Q: How can a nanobody grip a surface where nonpolar and aromatic side chains lie among charges and exposed backbone? The target is the bacterial CRISPR-associated endoribonuclease Cas2.

Target sequence: MTSTKVRLFIITYDITDDKRLRRVFEYLKQWGQHVQYSVFACALGPTSLATVKTELDALIHHDDDQVLFFDLGAEASRAQRAIDYLGVPFGPKQRKAIVL

Starting nanobody: EVQLVESGGGVVQPGGSLRLSCAASGFTLSTYGTYWYRQAAGIERELIASITKDGIIIYVDSVKGRFTISRDNSENTMYLQMNSLRAEDTGLYYCAKLERIPWSGGPFPVAVIYWGQGTLVTVSS

Folding the sequences together gives this model.
Amino acid sequence: MTSTKVRLFIITYDITDDKRLRRVFEYLKQWGQHVQYSVFACALGPTSLATVKTELDALIHHDDDQVLFFDLGAEASRAQRAIDYLGVPFGPKQRKAIVL
Amino acid sequence: EVQLVESGGGVVQPGGSLRLSCAASGFTLSTYGTYWYRQAAGIERELIASITKDGIIIYVDSVKGRFTISRDNSENTMYLQMNSLRAEDTGLYYCAKLERIPWSGGPFPVAVIYWGQGTLVTVSS
């Protein structure tokens, strides 16, 4: 009876050690899209979210580090509209054309 | 075609040992984070152990010191060595990997867990 709906999360982190910071960055790349420095957008169902929380908990130092999860909801179009932007648009990054 | 096939489950007494195997095909295990989950009757699947893409091994507290996860890249196979088994370890054991699939109407692909079929472990006297 638990919800299986995918939700959009913005995951932000403040990690005080450079090696741990790189480790958290590389870990989150497999779960979502890097949006900007220390910010990921991850579309996750309940089991995936629980896995990410468990594994990030193991990767950080609880006295020094912080990870925040902002739940933008399960409705993809509303979740996308919840994020306004200036400058580079929010969303899948445009690939630069290769000129050779 | 991506497949994960678990094996090695069975019936053991408390304090006993089992070694589970997860044979992967259609992808290379070492290029993904890979996971062991278990599901007891009436409970949602829970993470118990993982190897991250970078080779970091993570266990949940309830299995630390009793279970050992490992990977043989030449055989594209992941293992779970389970020692000092307890009745509460009874359940279906799944290996899993991360998969990225399109999210209809969404701004990014969704990260979902792809499951094997599971292997049953029963710990009873």
């Amino acid at each position: 009876m638990t919800s299986t709906k995918v939700r959009l999360f913005i995951i932000t982190y403040d990690i005080t050690d450079d090696k741990r910071l790189r480790r958290v960055f590389e870990y989150l790349k497999q779960w979502g899209q890097h949006v900007q420095y220390s910010v990921f957008a991850c579309a996750l169902g309940p089991t995936s979210l629980a896995t990410v929380k468990t594994e990030l908990d193991a990767l950080i130092h609880h006295d020094d580090d912080q990870v925040l999860f902002f739940d933008l909801g399960a409705e993809a179009s509303r979740a996308q509209r919840a994020i306004d932007y200036l400058g580079v648009p929010f969303g899948p990054k445009q690939r630069k054309a290769i000129v050779l | 075609e991506v497949q994960l096939v678990e094996s090695g489950g069975g019936v053991v007494q408390p304090g006993g040992s089992l070694r589970l195997s997860c044979a992967a095909s259609g992808f290379t295990l070492s290029t993904y984070g890979t996971y062991w989950y278990r599901q007891a009757a009436g409970i949602e699947r829970e993470l118990i152990a993982s190897i991250t893409k970078d080779g970091i091994i993570i266990y949940v507290d309830s299995v630390k010191g009793r279970f050992t996860i490992s990977r043989d890249n030449s055989e594209n196979t992941m293992y779970l060595q389970m020692n000092s088994l307890r009745a509460e370890d009874t359940g279906l054991y799944y290996c899993a990997k991360l998969e990225r699939i399109p999210w209809s109407g969404g701004p990014f692909p969704v990260a979902v867990i792809y499951w094997g079929q599971g292997t049953l472990v029963t710990v009873s006297s």

A: It has to cover the greasy parts while leaving polar groups with partners. Every structure and binding outcome here is a prediction from a scored model of the interface, not a measurement. Numbering runs sequentially along each chain, with no antibody scheme.

Q: What comes of changing leucine 98 to glutamine, phenylalanine 108 to asparagine and proline 109 to methionine in the binder's CDR3 loop?

A: Predicted binding is reduced, so the start remains the running best. Phe108 lies against target Leu8, Gln33, Ala41, Phe90 and Pro92, whereas Asn108 offers a hydrogen bond to target Gln80. Gln98 keeps target Trp31 and bonds to the Gln30 backbone, and position 109 stays peripheral. The lost aromatic packing is a plausible cause.

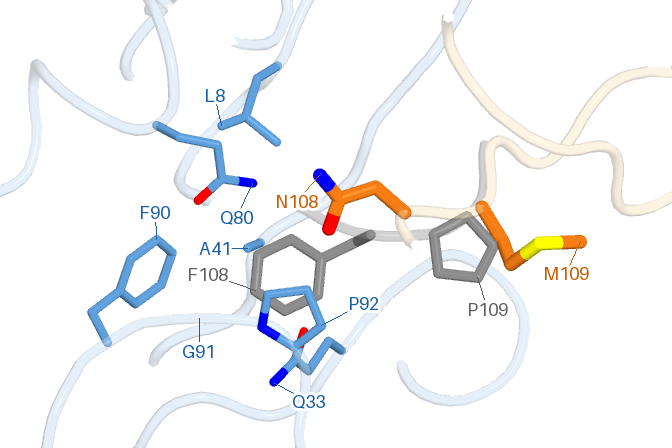
Phenylalanine 108 to asparagine and proline 109 to methionine near target Leu8, Gln80 and Phe90, with old side chains gray, new ones orange and target residues blue. Here and below, any dashes link polar atoms that lie close in one sampled model; the description keeps to bonds found in a majority of the models.

Q: And glycine 33 to lysine, isoleucine 58 to histidine and tryptophan 103 to valine?

A: This mutant is a poorer predicted binder. Originally Trp103 covers target Val6, Leu8, Ala43 and Ala76, Ile58 meets target Glu55, and Gly33 grazes target Gln30. The mutant cannot be placed reliably, so its contacts are unknown.

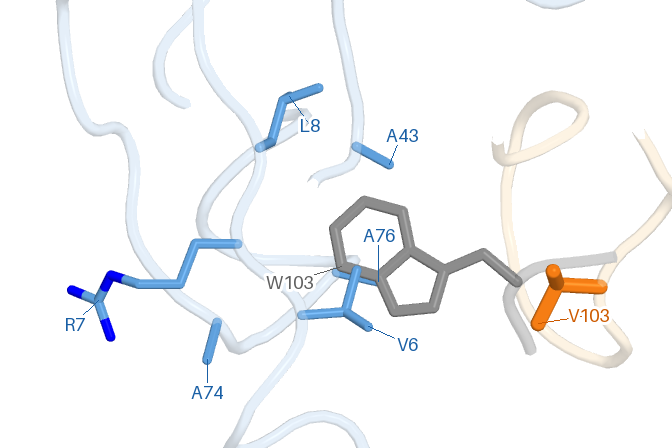
Tryptophan 103 to valine, with target Val6, Leu8, Ala43 and Ala76.

Q: What about arginine 100 to threonine?

A: Predicted binding is essentially unchanged, and arginine stays. Threonine gives up a hydrogen bond to the target's Lys29 backbone and contact with its Gly32, suggesting that this CDR3 arginine brings little net benefit.

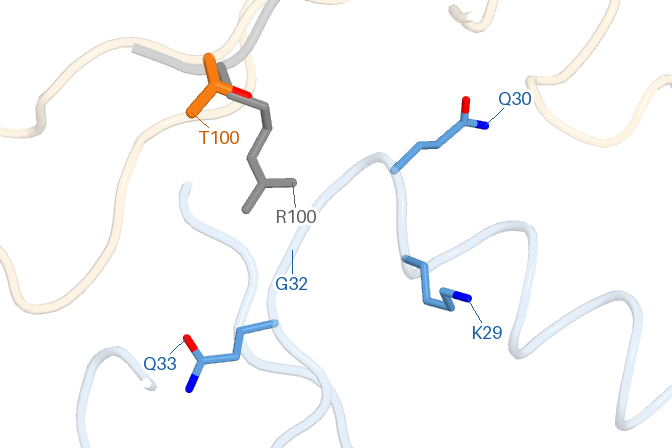
Arginine 100 to threonine beside target Lys29 and Gly32.

Q: How does tyrosine 35 to isoleucine, in CDR1, fare?

A: The modelled interaction gets stronger, making this the running best. Tyrosine rests against target Thr51 and Glu55, while isoleucine only brushes Thr51. Binder Thr52 gains target Gln30, though binder Tyr37 and Arg100 each lose a contact. Perhaps the smaller side chain lets the binder settle more comfortably against the helices.

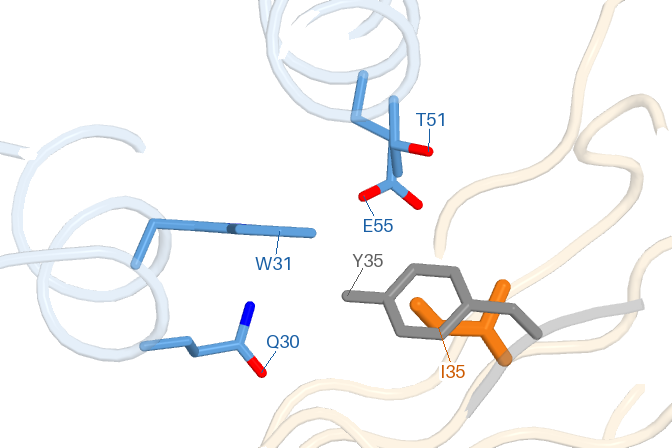
Tyrosine 35 to isoleucine near target Thr51 and Glu55.

Q: What of leucine 98 to glutamine, glycine 105 to valine and glycine 106 to tyrosine?

A: The mutant is far inferior by the score. Gln98 bonds to the target's Gln30 backbone and Tyr106 leans on target Ala76, but Val105 has no lasting partner and binder Trp103 loses target Val6. Replacing both glycines may distort CDR3, although no change is isolated.

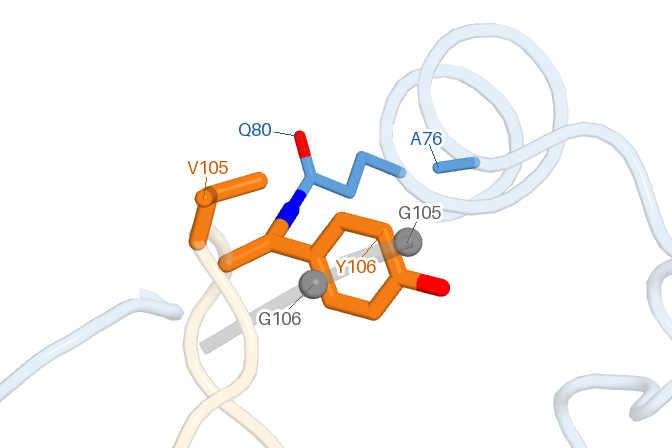
Glycine 105 to valine and glycine 106 to tyrosine near target Ala76 and Gln80, with the old binder overlaid on the new pose.

Q: And glycine 106 to serine alone?

A: It is predicted to destabilize the complex. Either residue just skims target Ala76, and binder Ile113 even gains target Trp31, so the contacts do not explain the decline.

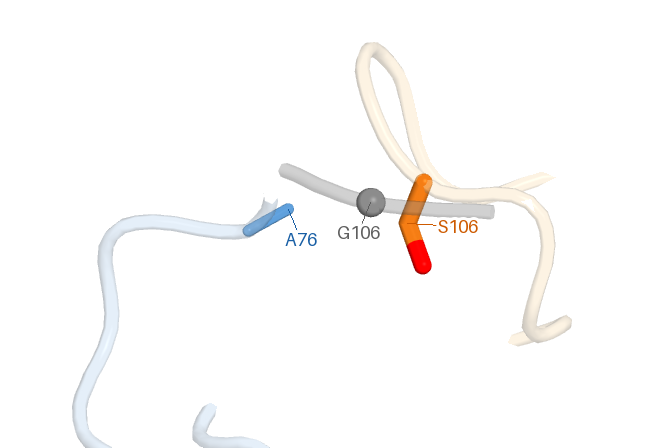
Glycine 106 to serine beside target Ala76.

Q: What happens with threonine 31 to asparagine, isoleucine 35 to tyrosine and arginine 100 to proline?

A: The modelled interaction gets weaker. Proline loses arginine's packing and backbone hydrogen bond, both now at target Gly32. The restored tyrosine makes only glancing contacts, and position 31 stays off the target. Undoing the helpful Ile35 probably contributes.

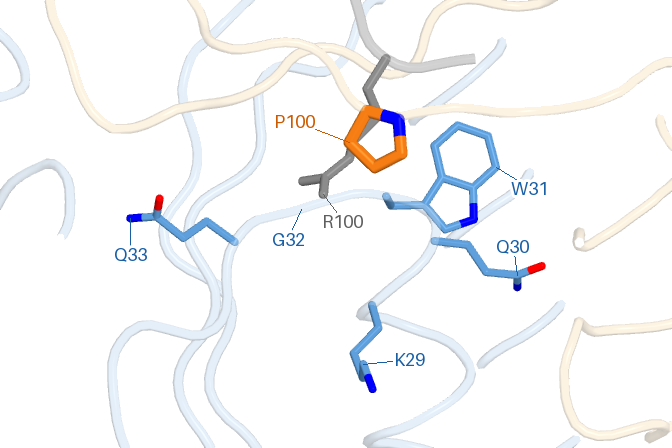
Arginine 100 to proline near target Trp31 and Gly32.

Q: How about arginine 100 to leucine?

A: Predicted binding is improved, and this becomes the running best. Leucine trades the backbone hydrogen bond for packing across target Gln30, Trp31 and Gly32. It likely helps by covering the tryptophan, which threonine and proline do not do.

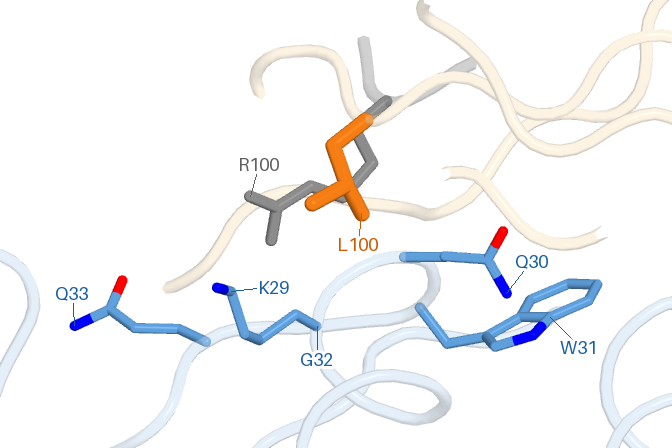
Arginine 100 to leucine with target Gln30, Trp31 and Gly32.

Q: And threonine 31 to asparagine, alanine 111 to glycine and valine 112 to aspartate?

A: This is a better predicted binder, so all three carry forward. Gly111 loses alanine's contact with target Trp31, keeps the backbone pairing with target Ala43 and recovers a hydrogen bond to target Ser48 that the previous mutant lacks. Asp112 sits at the rim and Asn31 remains away. Binder Ile113 gains target Trp31, while Leu100 loses target Gln30 and Gly32. A closer backbone fit is possible, but the credit cannot be divided.

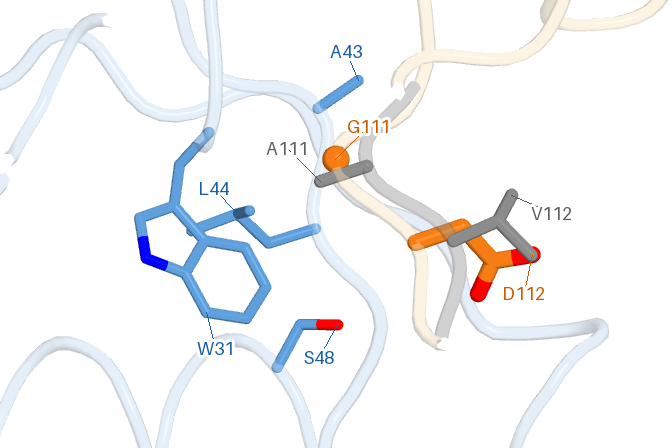
Alanine 111 to glycine and valine 112 to aspartate near target Trp31, Ala43 and Ser48.

Q: What follows from leucine 100 to methionine, glycine 106 to arginine and glycine 111 to leucine?

A: Predicted binding is sharply reduced, with no dependable arrangement of the complex. Gly111 lies backbone to backbone with target Ala43, so leucine might crowd that spot, though the other changes could also matter.

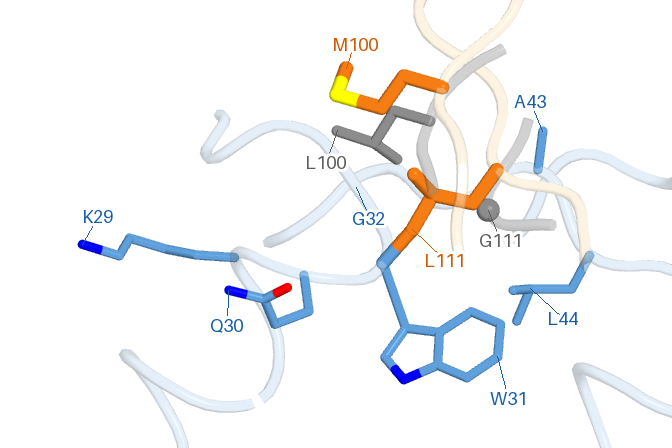
Glycine 111 to leucine and leucine 100 to methionine, with target Trp31, Gly32 and Ala43.

Q: And aspartate 54 to histidine, tryptophan 103 to tyrosine and glycine 111 to tyrosine?

A: This is a much poorer predicted binder, and its placement is also uncertain. Removing Asp54 should ease repulsion from target Glu26, but altering Trp103's nonpolar fit and enlarging position 111 may outweigh any relief.

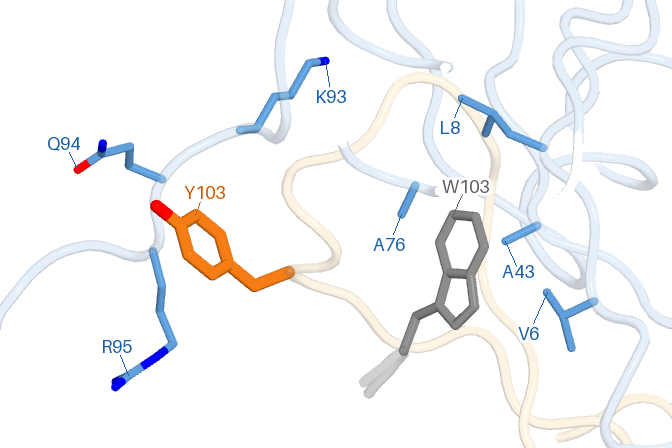
Tryptophan 103 to tyrosine near target Val6, Leu8 and Ala43, with the mutant overlaid on the earlier pose.

Q: What about glutamate 99 to glutamine, serine 104 to proline and glycine 106 to serine?

A: Together they are predicted to stabilize the complex, giving a new running best. Gln99 makes no lasting contact, Pro104 and Ser106 graze target Ala76, and binder Phe108 shifts from target Leu8 to Val35. Since Ser106 alone is unfavorable earlier, context seems to matter; proline may help set the loop's shape.

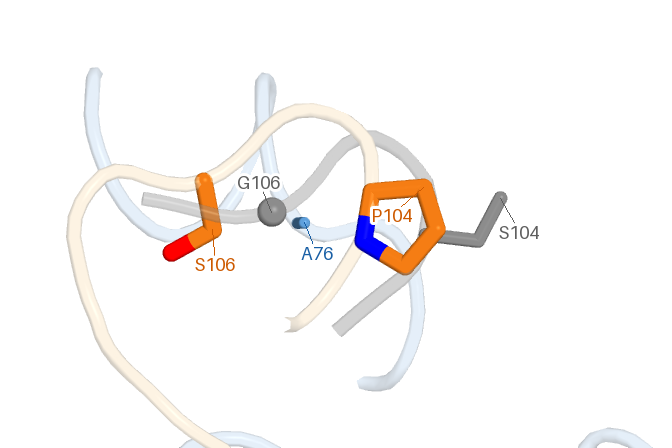
Serine 104 to proline and glycine 106 to serine beside target Ala76.

Q: How does isoleucine 35 to glutamate do?

A: The modelled interaction gets much weaker. The binder adopts a different pose, where Glu35 forms a salt bridge with target Arg95. The old pose would put this carboxylate near target Glu55, which plausibly repels it.

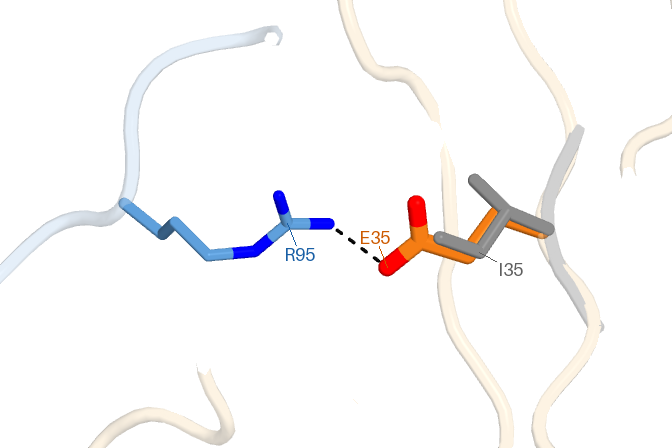
Isoleucine 35 to glutamate with target Arg95, the old binder overlaid on the new pose.

Q: And aspartate 54 to alanine, in CDR2?

A: It is about level by the score, and the running best stands. Contact with target Glu26 disappears, so lost packing may offset any relief of repulsion, or neither matters much.

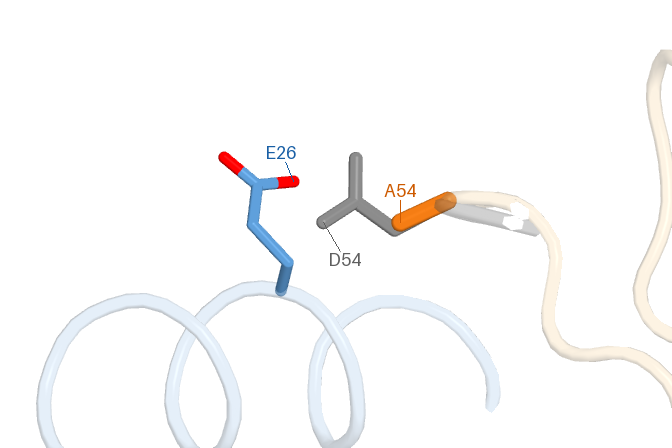
Aspartate 54 to alanine beside target Glu26.

Q: What does phenylalanine 108 to asparagine do alone?

A: Predicted binding is greatly reduced. The ring spans target Gln33, Val35, Ala41, Phe90, Gly91 and Pro92, whereas asparagine reaches only target Leu8. Binder Tyr37, Thr52 and Lys53 lose contacts too. A small amide appears unable to fill this largely nonpolar patch.

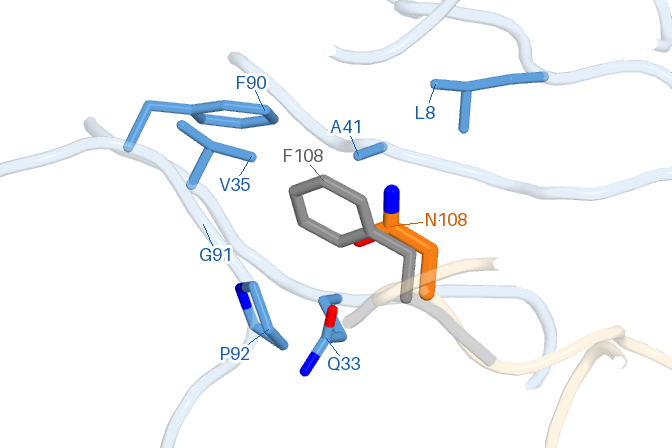
Phenylalanine 108 to asparagine among target Leu8, Val35, Phe90 and Pro92.

Q: And glycine 33 to alanine, isoleucine 56 to leucine and glycine 111 to isoleucine?

A: The mutant is inferior by the score. Positions 33 and 56 keep their contacts. Ile111 retains the backbone hydrogen bonds and meets target Trp31, but binder Leu100 and Ile113 lose that ring, suggesting that the added bulk displaces them.

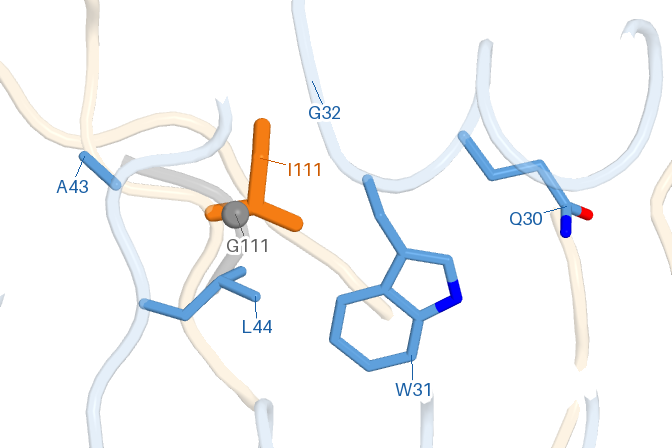
Glycine 111 to isoleucine near target Trp31 and Ala43.

Q: Which design is best overall?

A: It combines Asn31, Ile35, Gln99, Leu100, Pro104, Ser106, Gly111 and Asp112. It is a far better predicted binder than the start, with a confidently modelled interface.

Final sequence: EVQLVESGGGVVQPGGSLRLSCAASGFTLSNYGTIWYRQAAGIERELIASITKDGIIIYVDSVKGRFTISRDNSENTMYLQMNSLRAEDTGLYYCAKLQLIPWPGSPFPVGDIYWGQGTLVTVSS

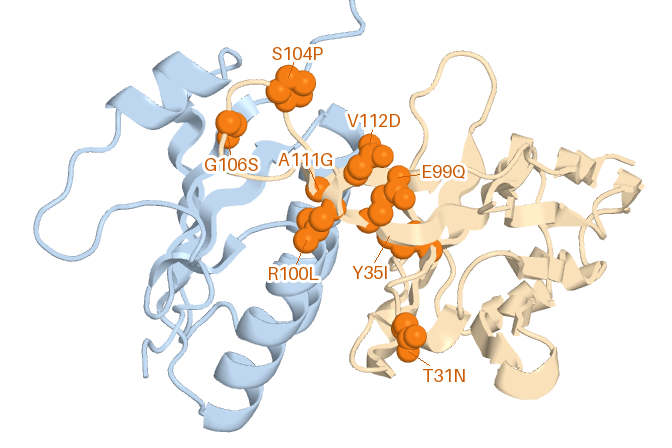
The final complex, with the target pale blue, the binder pale orange and side chains that differ from the start as orange spheres.

Q: What does this target want from a binder?

A: The predictions favor a CDR3 that covers nonpolar surface: an aromatic Phe108 by target Phe90, Leu100 on target Trp31 and, less certainly, Trp103 over target Val6 and Leu8. They also favor a small residue at 111, pairing its backbone with target Ala43, and a compact nonpolar one at 35. Binder Tyr37 and Ser50 supply hydrogen bonds to target Thr51 and Glu55, though their importance is untested. The predictions argue against glutamate at 35, a small polar residue at 108 and, on evidence from combined changes only, bulk at 111.